Biochemist: How does a nanobody grip a surface where exposed leucines and prolines sit among glutamates and polar backbone groups? That is the problem posed by this HEPN domain-containing protein from Enterobacteriaceae.

The target: MPIDSIEFVTIAQDNLDRDSGEIGCRTAVSRAYYGMYHSCLELTGPVPRQHPLNGIFKGGTHSRLAQYMTECAELISPVNNMEIRKLGVKLKMYHKYRCDADYELNKTVTRKSAEIIISETKNLIKLVSTVKSSAA

The starting nanobody: EVQLVESGGGLVQAGGSLRLSCAASGFTVSTNVMGWYRQAPGKQRVVVASIMSSGRTFYPDSVKGRFTISRDNAKNTVYLQMNSLKPEDTAVYYCAKLNSRGGRSTYHWGQGTQVTVSS

Structural biologist: Every structure and outcome here is computed by a prediction model, with no binding measurements behind it. Numbering runs sequentially along each chain, not by an antibody scheme. Substitutions are always in the binder, made on the current lead, the best design so far.

Biochemist: Take S54T/R101S. S54 in CDR2 only grazes target E74, and R101 in CDR3 grazes target L75. What happens?

Structural biologist: It ranks worse than the start, which remains the current lead. The binder cannot be placed reliably, so contacts offer no explanation.

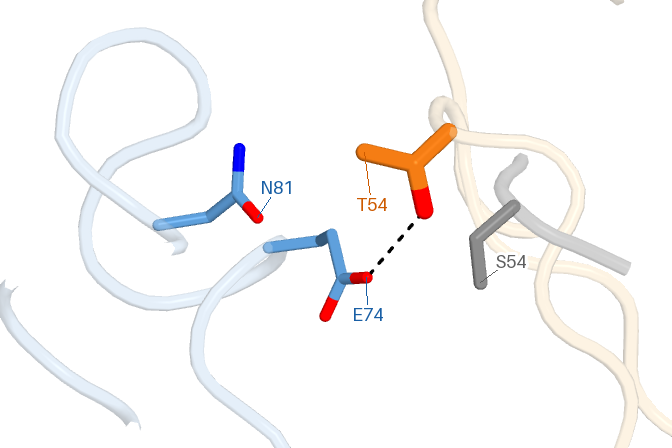
S54T near target E74 and N81, with the old side chain gray, the new one orange and target residues blue. Only one of the repeated predictions is pictured each time, with dashes for its possible hydrogen bonds; the text goes by what most predictions agree on, which may be fewer bonds.

Biochemist: What about S105I in CDR3, where serine brushes target P52?

Structural biologist: This ranks far better and becomes the current lead. Isoleucine rests against target L75, probably covering nonpolar surface that a small, polar serine leaves exposed.

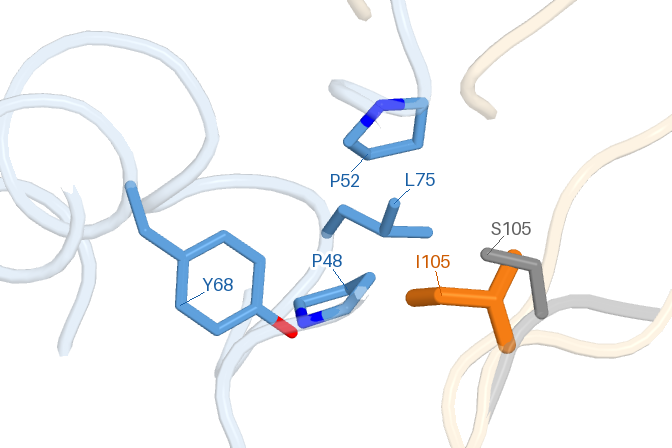
S105I with target P48, P52, Y68 and L75.

Biochemist: And S53Y/Y59L in CDR2? S53 hydrogen-bonds to target E74, while Y59 skims target L53 and N54.

Structural biologist: The pair is predicted to be deleterious and is dropped. Y53 lies against target E74 and P78, with hydrogen bonds to E74 involving backbone atoms, and L59 skims N54. Serine's compact hydroxyl may suit the glutamate better, though either substitution could be responsible.

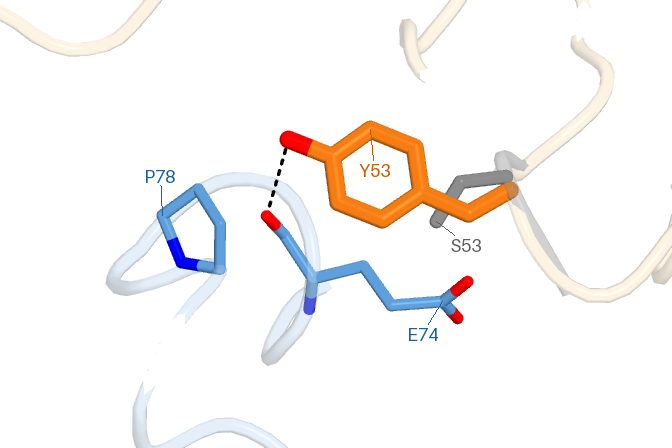
S53Y beside target E74 and P78.

Biochemist: How does V33T/G102R fare? V33 in CDR1 leans on target L75, and G102 in CDR3 has no consistent partner.

Structural biologist: It ranks better, and both substitutions carry forward. T33 keeps the L75 contact, while R102 just reaches target P46. Elsewhere, binder R56 and I105 pick up target E71 and P48 respectively, and binder S53 loses its E74 bond. These shifts don't clearly explain the gain.

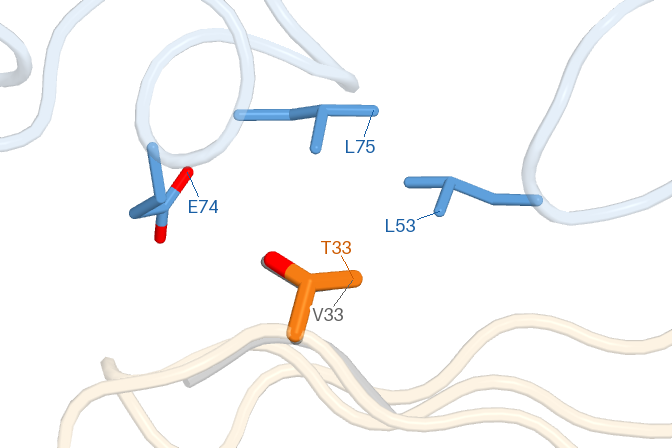
V33T with target L53, E74 and L75.

Biochemist: Consider R56I/F58N in CDR2. R56 forms a salt bridge with target E74 and bonds to the backbone of T70 and E71, though near positively charged R85. F58 covers target L53 and E71.

Structural biologist: That design ranks worse than the current lead. I56 makes no lasting contact, and N58 keeps only L53. Losing the arginine's polar interactions, the aromatic ring's packing, or both could account for it.

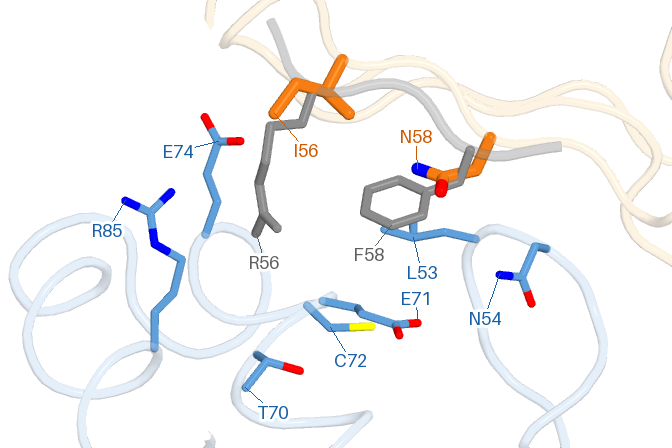
R56I/F58N with target L53, T70, E71, E74 and R85.

Biochemist: What of S50G/Y59T, also in CDR2? S50 sits against target L53 and bonds to its backbone; Y59 lightly touches L53 and N54.

Structural biologist: It is predicted to be neutral, so the current lead stays. G50 gives up the hydrogen bond and T59 remains peripheral. New contacts, binder T33 with target L53 and binder F58 with target H51, may compensate.

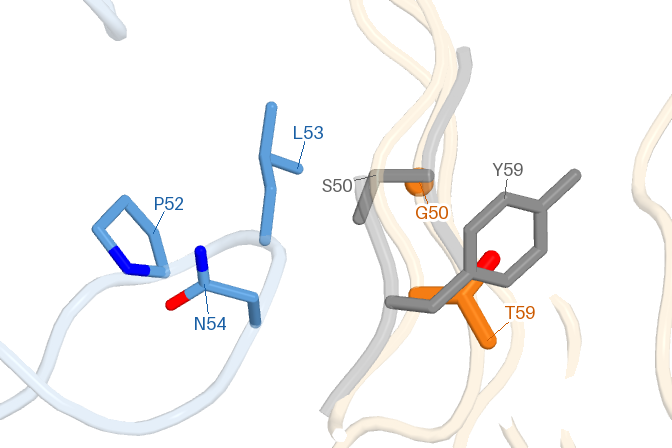
S50G/Y59T near target P52, L53 and N54.

Biochemist: In CDR3, G103 grazes target T44 through P46, P48 and Y68, and I105 now rests on target P48 and P52. What does G103S/I105L do?

Structural biologist: It ranks worse and is set aside. S103 makes only glancing contacts, although L105 meets both prolines and target L75. Binder R56 loses its bonds to the target backbone. The loop may prefer glycine's flexibility or isoleucine's shape, but this pair cannot separate them.

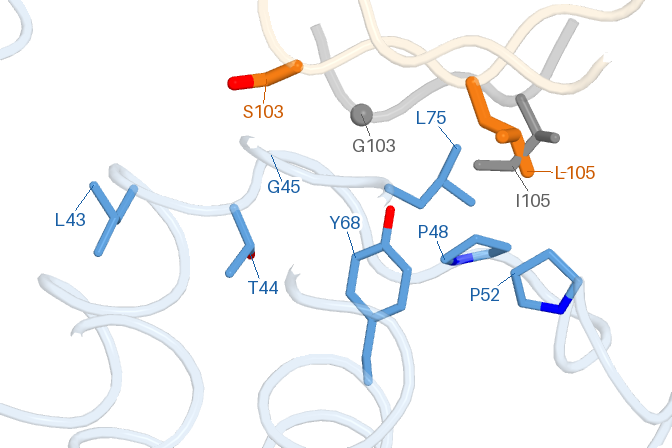
G103S/I105L with target T44, G45, P48, P52 and L75.

Biochemist: And S50Y/L98P? S50 bonds to the backbone of target L53, and L98 in CDR3 contacts target P52 and L75.

Structural biologist: The prediction is strongly deleterious, so neither is kept. Y50 bonds to the P52 backbone instead, P98 retains only L75, and binder F58 loses target L53. Tyrosine may crowd its neighbors, while proline, rigid and lacking an amide hydrogen, may distort the base of CDR3.

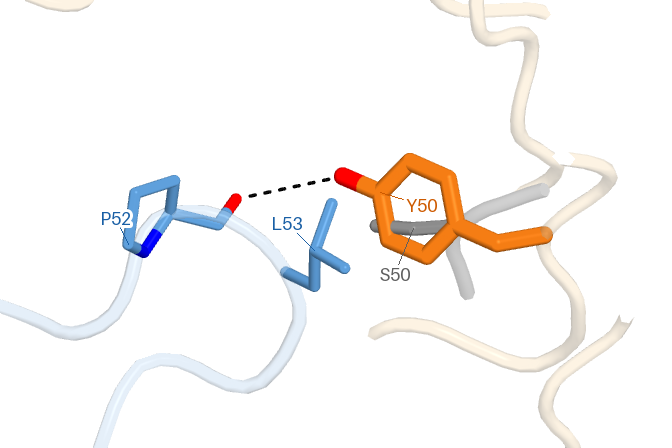
S50Y beside target P52 and L53.

Biochemist: How about M52L/S100G? M52 in CDR2 lies against target L53, C72, E74 and L75; S100 in CDR3 also meets L75.

Structural biologist: This is predicted to be beneficial and becomes the current lead. L52 keeps L53 and E74, while G100 only brushes L75 and P78. Binder T33 and S53 gain hydrogen bonds to target E74 as S54 loses its own. Since the substituted residues touch less, the benefit may come from letting their neighbors settle.

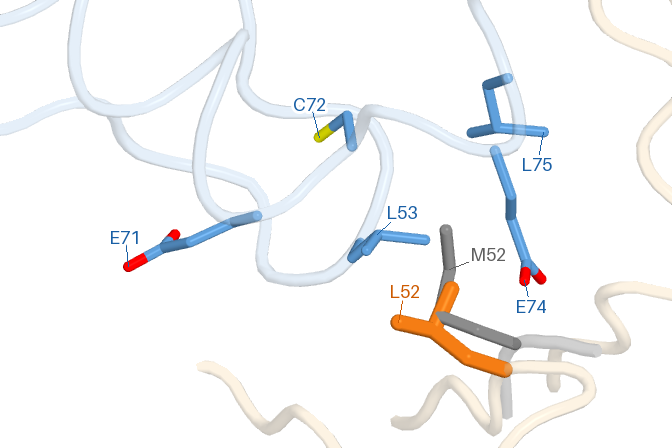
M52L with target L53, E71, C72, E74 and L75.

Biochemist: S53 now holds target E74 through backbone and side chain, and S54 hardly touches it. What follows from S53Q/S54M?

Structural biologist: The design ranks far worse and is discarded. The binder docks differently, with Q53 lacking a stable partner and M54 against target P46. Longer side chains plausibly cannot reproduce the close fit around E74.

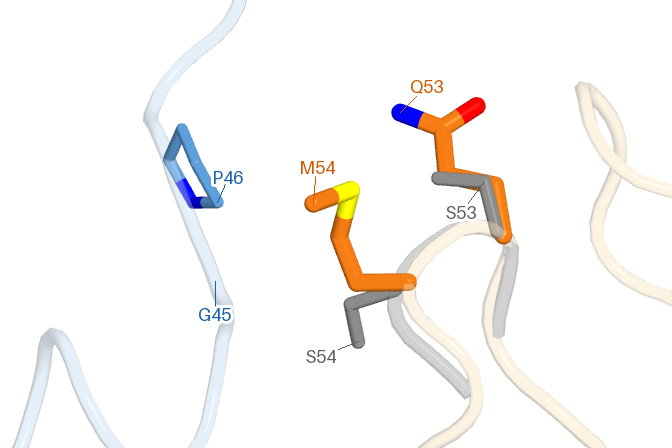
S53Q/S54M near target G45 and P46, with the old binder laid onto the new pose.

Biochemist: What about G103Q/I105W? G103 shares a backbone hydrogen bond with target T44, and I105 sits on target P52 and L75.

Structural biologist: It ranks worse, leaving the current lead in place. Q103 bonds to the target's P46 backbone, and W105 spreads over P48, P52, Y68 and L75. However, binder T33 loses its bond to E74, and R101 its backbone bond to L75. The added bulk may displace neighboring interactions.

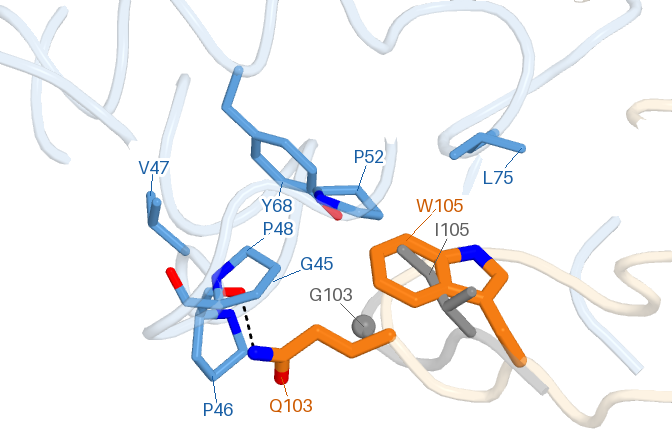
G103Q/I105W with target P46, P48, P52, Y68 and L75.

Biochemist: And F58N/R104E? F58 covers target L53 and E71, while R104 in CDR3 skims target L75.

Structural biologist: Predicted to be deleterious, it is not kept. N58 loses E71, E104 finds no regular partner, and binder R101 and R102 lose backbone bonds to target L75 and I76. Either the missing ring or the charge reversal could matter.

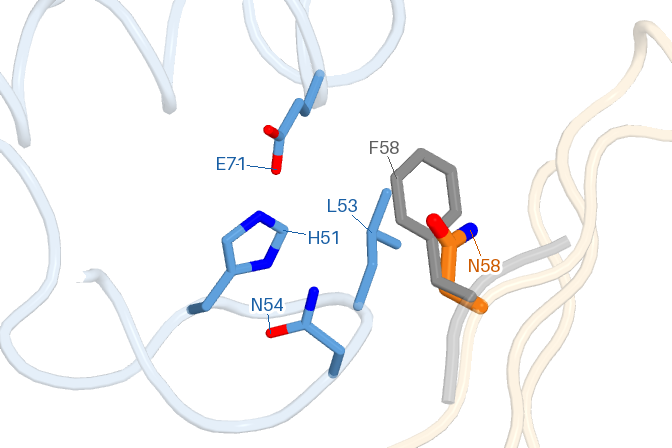
F58N with target H51, L53, N54 and E71.

Biochemist: Suppose the pair is S53R/F58N, replacing that same ring and the serine bonded to target E74?

Structural biologist: That ranks far worse than the current lead. R53 keeps the backbone bond but forms no salt bridge with E74, and N58 retains only target L53. Binder R102 also loses target L43 through G45. Fit at position 53 seems more important than opposite charge, although F58N may share the cost.

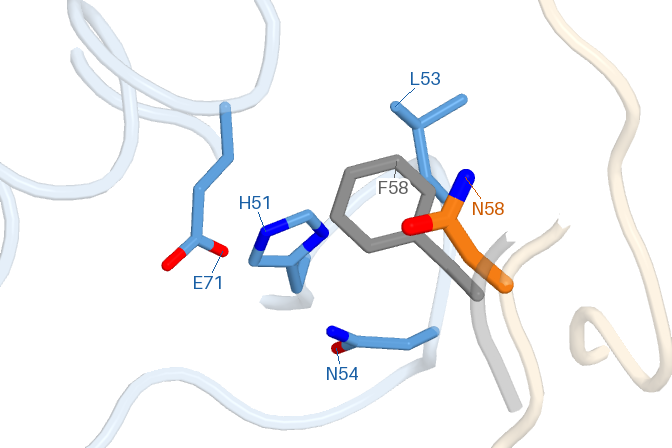
F58N near target H51, L53, N54 and E71.

Biochemist: What does I105N do alone, given the isoleucine's contacts with target P52 and L75?

Structural biologist: It ranks worse, so isoleucine stays. Asparagine scarcely reaches either residue. Being fairly similar in size but polar, it suggests that this position favors hydrophobic packing.

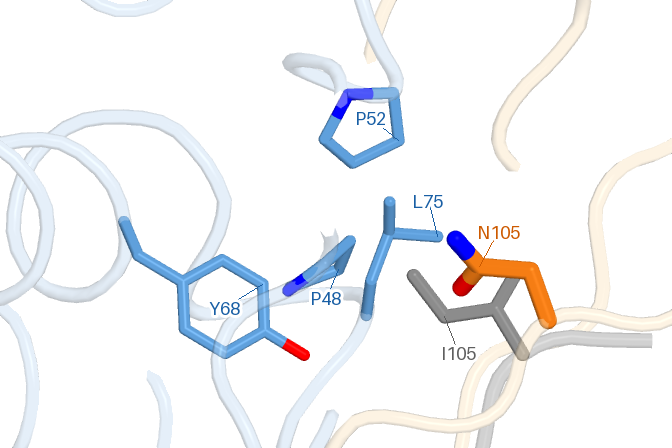
I105N with target P48, P52, Y68 and L75.

Biochemist: And T33N, where threonine bonds to target E74 and leans on L75?

Structural biologist: The predicted effect is neutral, and T33 stays. N33 keeps L75, but both it and binder S53 lack the former E74 bonds. New bonds from binder S54 to E74, and from R56 to the target's T70 and E71 backbone, may offset that.

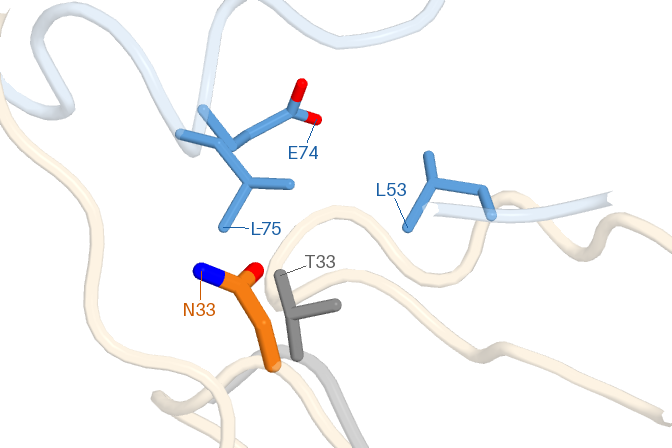
T33N beside target L53, E74 and L75.

Biochemist: Which design is best overall?

Structural biologist: The one carrying V33T/M52L/S100G/G102R/S105I. It ranks far better than the start, with a confidently predicted interface.

Its sequence: EVQLVESGGGLVQAGGSLRLSCAASGFTVSTNTMGWYRQAPGKQRVVVASILSSGRTFYPDSVKGRFTISRDNAKNTVYLQMNSLKPEDTAVYYCAKLNGRRGRITYHWGQGTQVTVSS

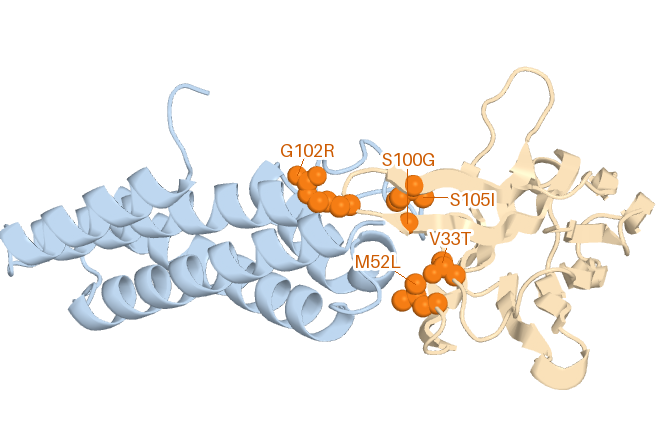
The final complex, with the target pale blue, the binder pale orange and side chains differing from the start as orange spheres.

Biochemist: So what does this target want from a binder?

Structural biologist: The predictions favor nonpolar cover for target P52, L53 and L75. Binder I105 has the clearest support, from single substitutions, while L52, F58 and L98 extend that cover. Target E74 suits small hydrogen-bond donors, serine at binder position 53 and threonine at 33, though asparagine is tolerated there.

In CDR3, R101, R102 and G103 make backbone bonds to target L75, I76 and T44 respectively, and R102 also lies along L43 through G45. Framework Y37, V47 and P60 meet the target's P52 to N54 loop, but are never varied.

The predictions disfavor serine or asparagine at 105. With less certainty, because the substitutions come in pairs, they also argue against enlarging S50, S53 or G103, removing the F58 ring, or placing proline at 98.